The starting design was a 114-residue nanobody directed at a bacterial maturase, possibly a single domain of that protein. It sat against a largely helical surface, with CDR2 making most of the contacts. All structures here were modelled, and every effect on binding is a computed judgement of the interface, not a measurement.

Target sequence: MKRRTSRQKYRASLANFRVWSKENRNLPLRLLFGKLNSKLHGYYNYYGLRFNSKSLWDFLYQVERILFKWINSRSQKKSYNWKGFKQLLEEFKVPRPRIAANF

Starting nanobody: QVQLVESGGGLVQAGGSLRLSCAASGSTDIFLPAGWYRQAPGKQRELVAAILFIGFTFYADSVKGRFTLSRDNAKNTVYLQMNSLKPEDTAVYYCNVRSDDDYWGQGTQVTVSS

The predicted pose of the binder on its target:
Amino acid sequence: MKRRTSRQKYRASLANFRVWSKENRNLPLRLLFGKLNSKLHGYYNYYGLRFNSKSLWDFLYQVERILFKWINSRSQKKSYNWKGFKQLLEEFKVPRPRIAANF
Amino acid sequence: QVQLVESGGGLVQAGGSLRLSCAASGSTDIFLPAGWYRQAPGKQRELVAAILFIGFTFYADSVKGRFTLSRDNAKNTVYLQMNSLKPEDTAVYYCNVRSDDDYWGQGTQVTVSS
Repeated sequence: MKRRTSRQKYRASLANFRVWSKENRNLPLRLLFGKLNSKLHGYYNYYGLRFNSKSLWDFLYQVERILFKWINSRSQKKSYNWKGFKQLLEEFKVPRPRIAANF
Repeated sequence: QVQLVESGGGLVQAGGSLRLSCAASGSTDIFLPAGWYRQAPGKQRELVAAILFIGFTFYADSVKGRFTLSRDNAKNTVYLQMNSLKPEDTAVYYCNVRSDDDYWGQGTQVTVSS
């Protein structure tokens, strides 16, 4: 069914992000966030213009959880609480999705 | 451990307003993705409004334009301003904060009479 195809793409995107996060978690933070920001722009372009804001929210919620988990699973590196993680996102200017009313 | 305390519920006439508050106690580390869910009798719990850590805010279609989610970092508190209330908004409203564990408040009853 056509609905299953869209759901399959959602699940594939999330699985791919999970793998990417695991494989890239030990990059220097500036490089890690540079790659993350590029991926997020791609997600926002795909979902933010045509979406189903519920699906975009659910996806980004999982992305945040996955990233927080893997940032704190880095061997021999400082762990972050959520306040510190927020500061990282701000420092590296992690992009927000567009709000429809602001475009 | 994090404890969530909801307040601001009650009985209100249709067209009225309420402001729900969800205060987190005991930790400065609780400023996480936060949101409000609601559950009417006999219905499944549904997401009403939530804000992601990156600042993206979601509203259910049924509440867009009437409800506003906000967050006060200094007070570790998340608010839901509910305007133009309808009888269909009657439900128990639950605050949720997500981290390694999901934290839920006990719920606050909102009843909107016609």

Residues are numbered sequentially along each chain, not by an antibody scheme. The binder's A50, L52, F56 and F58 gathered around target W57, while its F53 reached target W82 and nearby residues. The backbone of binder F53 and I54 hydrogen-bonded to target E64. Binder L32 in CDR1 touched target W82, and binder P33 and R98 met target Y61.

Each mutant was built on, and compared with, the best design up to that point, called the current lead. All substitutions were in the binder.

## Mutant 1: F58->K

F58, in CDR2, packed against target S53, K54 and W57. Under F58->K, predicted binding was worse. The mutant could not be placed with confidence, so its contacts were unknown. Lysine probably suffered from losing the ring and bringing a positive charge close to target K54.

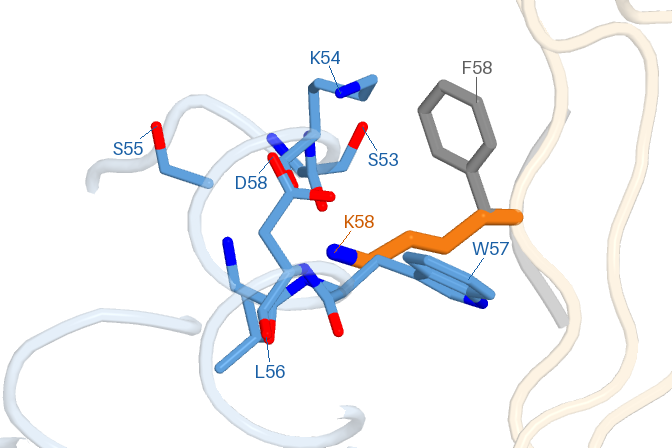
F58->K overlaid on the earlier pose near target S53, K54 and W57, with the old side chain gray, the new one orange and target residues blue. Here and below, any dashes link polar atoms that lie close in one sampled model; some don't hold up in repeat predictions, and the text doesn't count them.

## Mutant 2: R98->K

R98, in CDR3, lay against target Y61. Predicted affinity after R98->K stood about level with that of the current lead. Lysine kept the contact, suggesting that either long, basic side chain could serve. Arginine was retained.

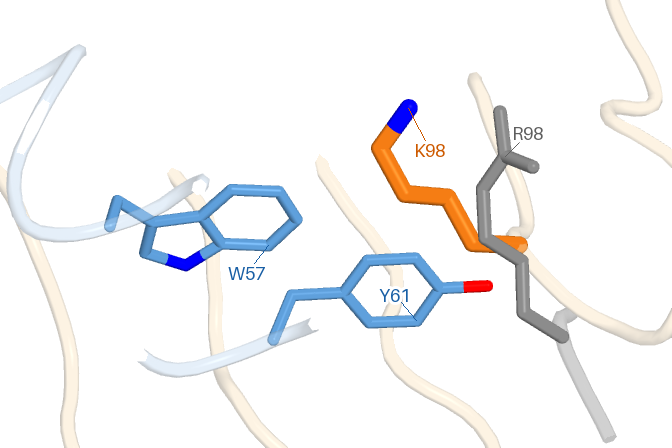
R98->K with target W57 and Y61.

## Mutant 3: P33->Y

P33, in CDR1, also touched target Y61. P33->Y was predicted to impair binding. No reliable pose emerged, but a large ring may have been hard to fit beside the target's own aromatic residues.

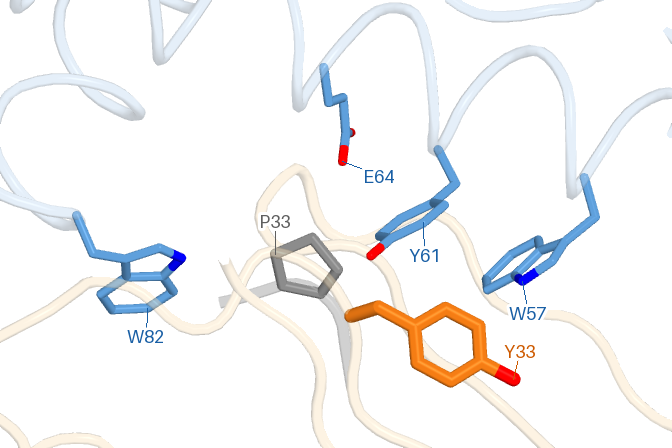
P33->Y with target W57, Y61, E64 and W82.

## Mutant 4: L52->I

L52, in CDR2, nestled among target W57, L60 and Y61. Under L52->I, computed binding was worse, and the pose was uncertain. Isoleucine matches leucine in size but branches closer to the backbone, so shape probably mattered as well as hydrophobicity.

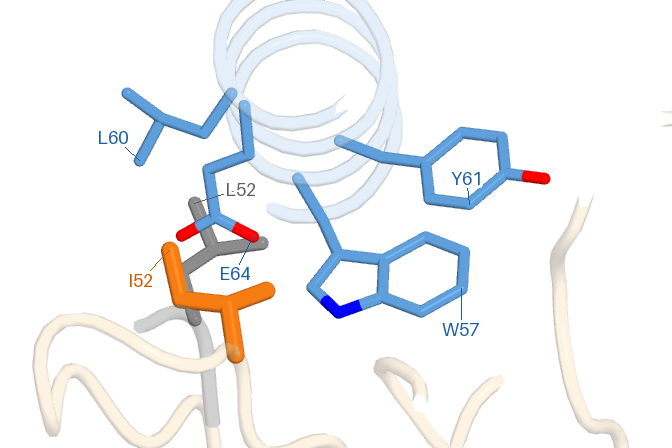
L52->I with target W57, L60, Y61 and E64.

## Mutant 5: L52->F

The same leucine, between target W57, L60 and Y61, was exchanged for an aromatic residue. Predicted affinity after L52->F fell below that of the current lead. Again the model found no dependable placement. The ring may have been too bulky for the space.

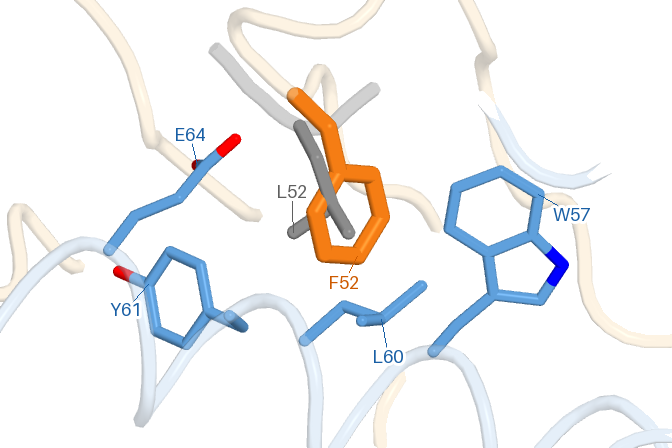
L52->F with target W57, L60, Y61 and E64.

## Mutant 6: I30->S

I30, in CDR1, had no consistent contact with the target. I30->S was predicted to improve binding, and this mutant became the current lead. Serine only grazed target K83. Elsewhere, binder L52 gained target E64, binder D102 formed a salt bridge with target R65, and binder P33 left target Y61. Removing an unused hydrophobic side chain may have let the loop settle differently.

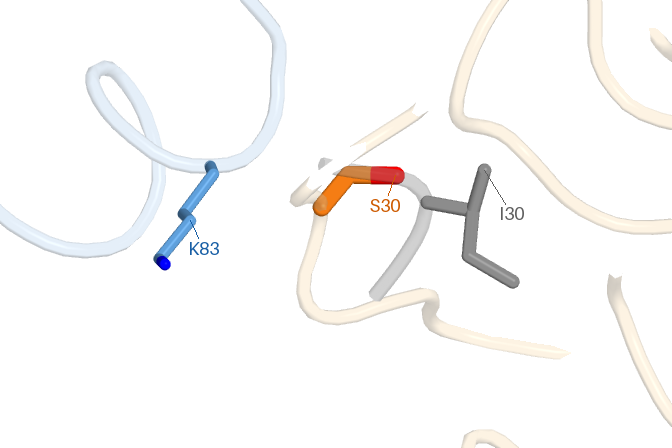
I30->S near target K83, with the old binder overlaid on the new pose.

## Mutant 7: F53->L/F56->Y

In CDR2, F53 packed on target E64, W82, F85 and K86, and F56 on target L56, W57 and P97. Under F53->L/F56->Y, predicted binding was far better, and both substitutions entered the current lead.

Binder L53 kept its neighbours and the backbone hydrogen bond to target E64, and added target L89. Binder Y56 kept the same partners as phenylalanine. Binder I54 also gained target R96, and binder R98 gained target W82. The loop may have seated more snugly, but neither substitution could be credited alone.

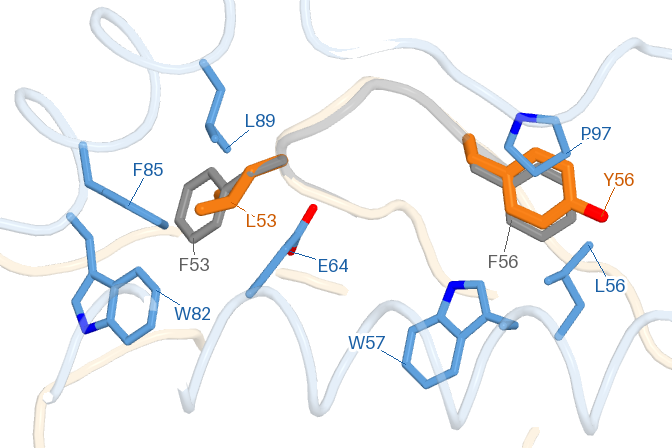
F53->L/F56->Y with target L56, W57, E64, W82, F85, L89 and P97.

## Mutant 8: S30->T/L52->Y

S30 brushed target N81 and W82, while L52 contacted target W57, L60, Y61 and E64. Predicted affinity after S30->T/L52->Y stood far below that of the current lead, and no trustworthy pose was found. The earlier phenylalanine result made tyrosine the likelier cause, although threonine was never tested alone.

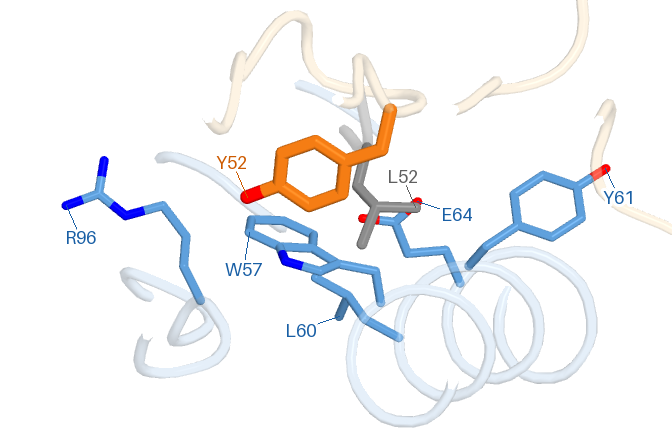
L52->Y with target W57, L60, Y61, E64 and R96.

## Mutant 9: G55->Y/D102->E

G55, in CDR2, made a backbone hydrogen bond to target R96, and D102, in CDR3, by now had no stable contact. G55->Y/D102->E was predicted to impair binding severely. Tyrosine packed on and hydrogen-bonded to target K86, while glutamate found no steady partner. The pose shifted, and binder L32 and L53 both lost target K86. Glycine may have permitted a turn that tyrosine could not, though the two substitutions were not separated.

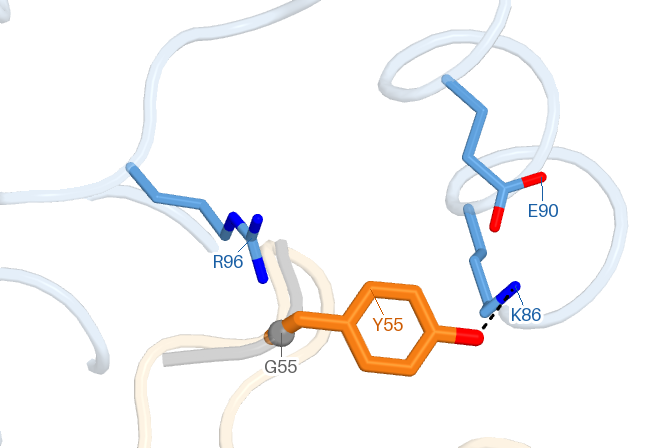
G55->Y with target K86, E90 and R96.

## Mutant 10: F58->N

F58 still rested on target S53, K54 and W57. Under F58->N, modelled binding was worse. Asparagine hydrogen-bonded to target D58 and the backbone of target K54, but the pose moved and binder A50 lost target W57. The new polar bonds apparently did not make up for the ring's broad surface.

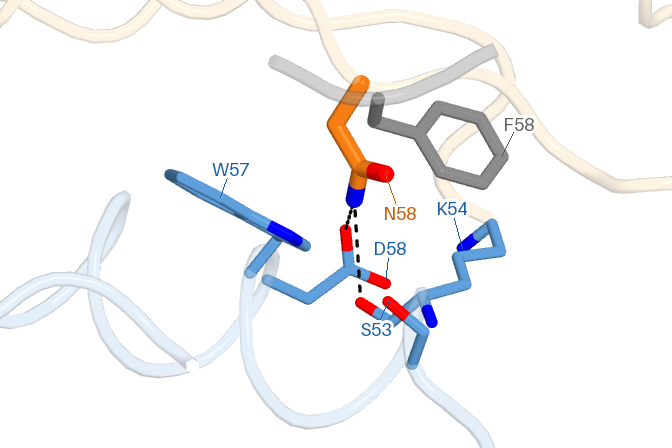
F58->N with target S53, K54, W57 and D58.

## Mutant 11: A50->L

A50, in CDR2, sat against target W57. Predicted affinity after A50->L stood far below that of the current lead. Leucine touched target Y61 instead, the binder shifted, and binder Y56 lost target P97. There was probably room for only a small side chain against the tryptophan.

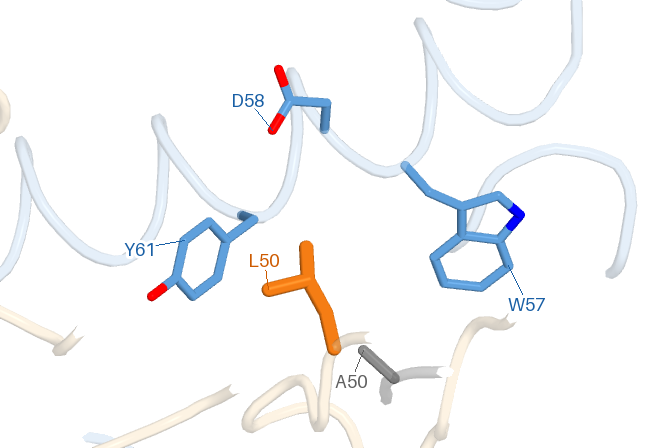
A50->L with target W57, D58 and Y61.

## Mutant 12: L52->N

L52 packed on target W57, L60, Y61 and E64. L52->N was predicted to weaken binding. Asparagine kept target W57 and E64 but lost L60 and Y61, and binder R98 lost a salt bridge to target E64. Though roughly leucine-shaped, the polar amide seemed a poor match for this hydrophobic patch.

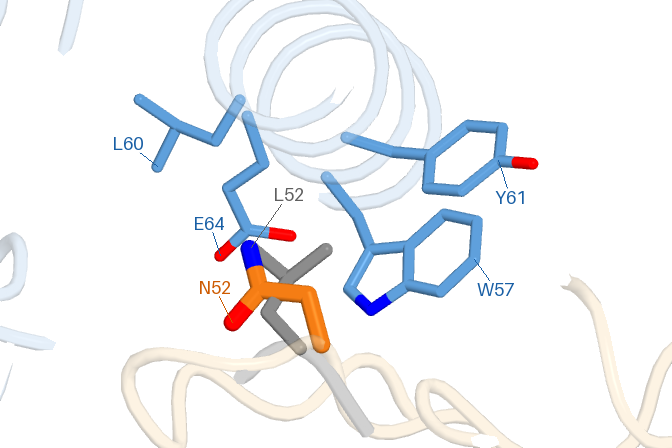
L52->N with target W57, L60, Y61 and E64.

## Mutant 13: F58->Q

The ring lying on target S53, K54 and W57 was next replaced by a longer amide. Under F58->Q, predicted binding was far worse, with no credible pose. All three replacements at this position were polar and non-aromatic, which suggested that the site favored a flat hydrophobic face.

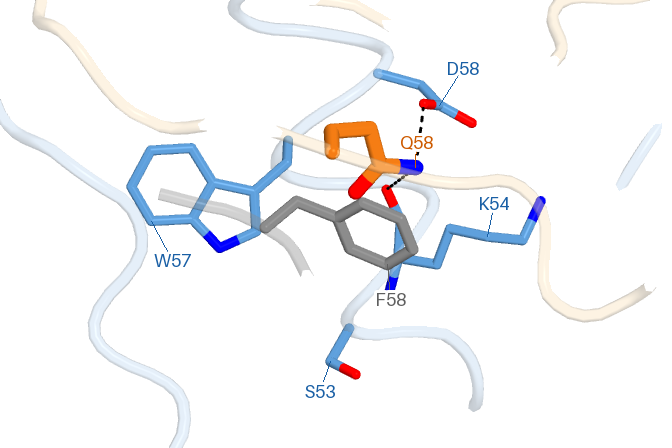
F58->Q with target S53, K54, W57 and D58.

## Mutant 14: P33->S

In the current lead, P33 had no lasting target contact. Predicted affinity after P33->S rose above that of the lead, and serine was carried forward. It packed on target W57 and Y61. Binder D29 now lay against target N81 and W82 and hydrogen-bonded to the W82 backbone, although a few contacts were lost elsewhere. Serine probably freed the CDR1 backbone without adding tyrosine's bulk.

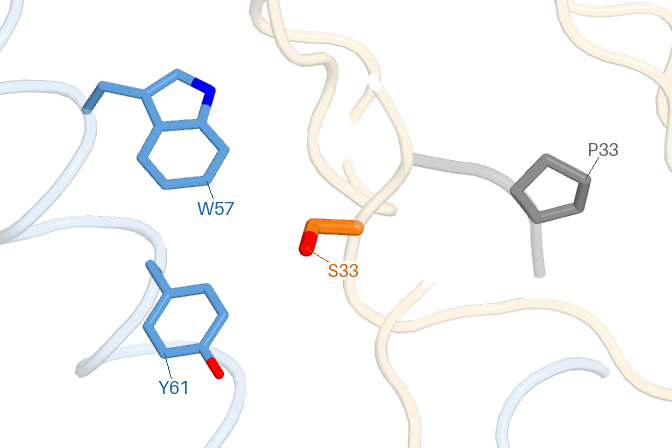
P33->S near target W57 and Y61, with the old binder overlaid on the new pose.

## Mutant 15: L32->M

L32, in CDR1, touched target Y61, E64, R65 and W82. L32->M made little difference to predicted binding, and leucine stayed. Methionine kept all these partners except E64, so a flexible hydrophobic chain of similar size seemed adequate.

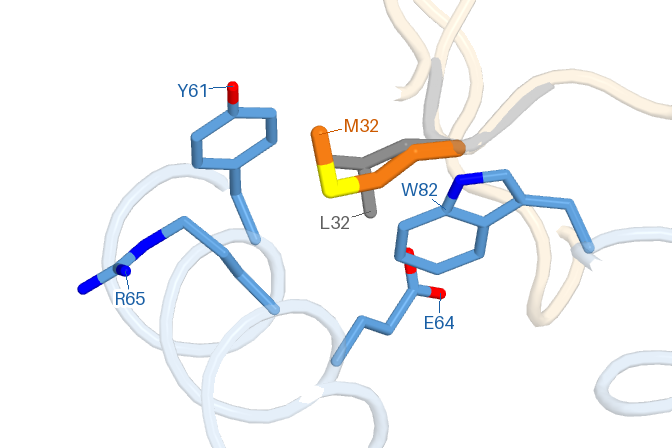
L32->M with target Y61, E64, R65 and W82.

## Mutant 16: S30->G/Y56->T

S30 lay against target W82 and K83, and Y56 spanned target L56, W57, L60 and P97. Under S30->G/Y56->T, computed binding was far worse. Glycine only skimmed target W82, threonine kept only target P97, and binder D29 lost its hold on target W82. Both sites gave up packing, so either could have contributed.

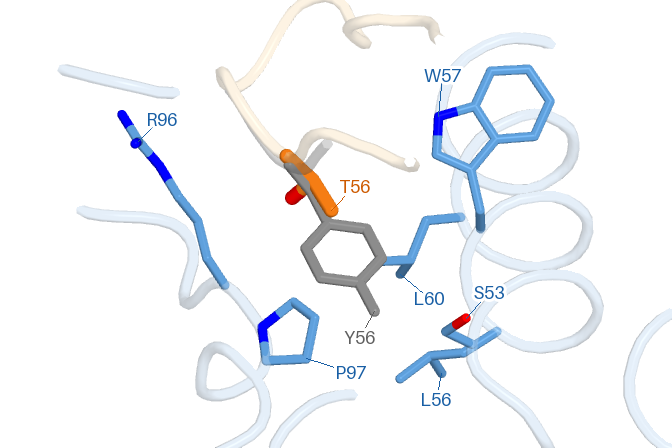
Y56->T with target L56, W57, L60 and P97.

## Mutant 17: Y56->L

This time Y56, with its contacts to target L56, W57, L60 and P97, was changed alone. Predicted affinity after Y56->L stood far below that of the current lead. Leucine kept target W57 and P97 and gained a backbone hydrogen bond to W57, but missed target L56 and L60. Binder L53 also lost its hydrogen bond to target E64. An aromatic ring's reach was probably needed to span this patch.

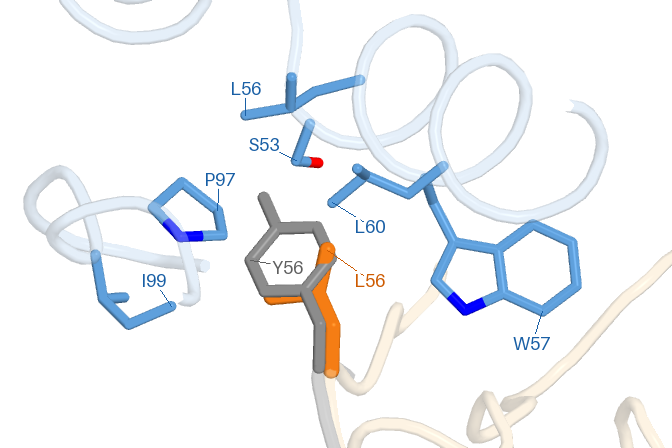
Y56->L with target L56, W57, L60 and P97.

## Mutant 18: I54->F

I54, in CDR2, packed on target E64, L89 and R96, with a backbone hydrogen bond to E64. I54->F was predicted to impair binding greatly. Phenylalanine reached target L60 and V94 and added a backbone bond to target R96, but no longer packed on that arginine. Binder D29 lost its bonds to target W82 and K83. Accommodating the ring may have disturbed the wider interface.

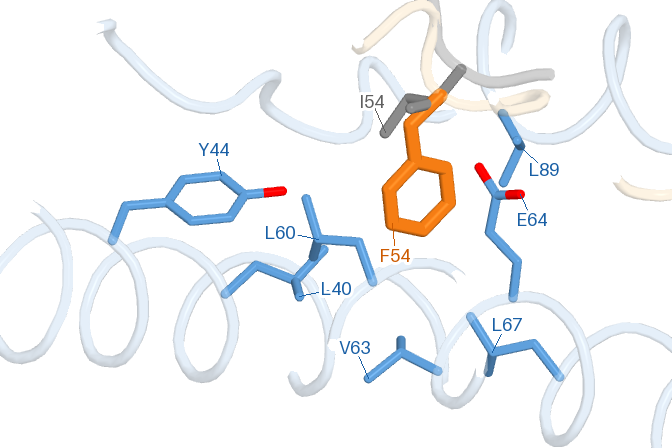
I54->F with target Y44, L60, E64 and L89.

## Mutant 19: I54->L

The same isoleucine, set against target E64, L89 and R96, was replaced by its isomer. Under I54->L, predicted binding was far worse. Leucine kept the interactions with target E64 and L89 and traded target R96 for V94. Both replacements thus lost packing on R96, but so small a change in contacts did not fully explain the size of the drop.

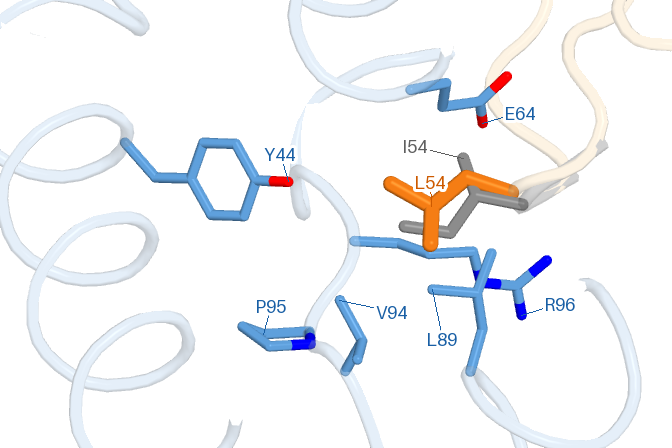
I54->L with target E64, L89, V94 and R96.

## What the target favors

The best design was mutant 14, carrying I30->S/P33->S/F53->L/F56->Y. Its interface was modelled with confidence, and its predicted binding was far better than that of the starting design.

Final nanobody: QVQLVESGGGLVQAGGSLRLSCAASGSTDSFLSAGWYRQAPGKQRELVAAILLIGYTFYADSVKGRFTLSRDNAKNTVYLQMNSLKPEDTAVYYCNVRSDDDYWGQGTQVTVSS

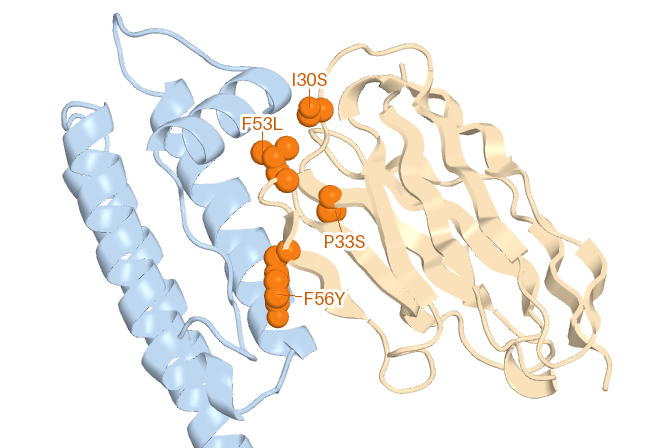
The final complex, with the target pale blue, the binder pale orange and the side chains that differ from the start as orange spheres.

CDR2 carried most of the interface. Around target W57, L60 and Y61, the predictions favored a small alanine at binder position 50, leucine at 52, and aromatic rings at 56 and 58. At the loop tip they favored leucine at 53, tested only together with tyrosine at 56, and specifically isoleucine at 54. The backbone of 53 and 54 hydrogen-bonded to target E64, and the neighbouring glycine at 55 was probably worth keeping.

In CDR1, the predictions favored small serines at 30 and 33, with binder D29 bonding to the backbone of target W82 and K83. Binder position 32 accepted leucine or methionine, and 98 arginine or lysine. The predictions argued against added bulk at 33, 50, 52 and 54, polar residues at 52 and 58, and loss of the ring at 56. Even swapping leucine and isoleucine was costly at 52 and 54, so the modelled surface favored side chains of the right shape over hydrophobicity alone.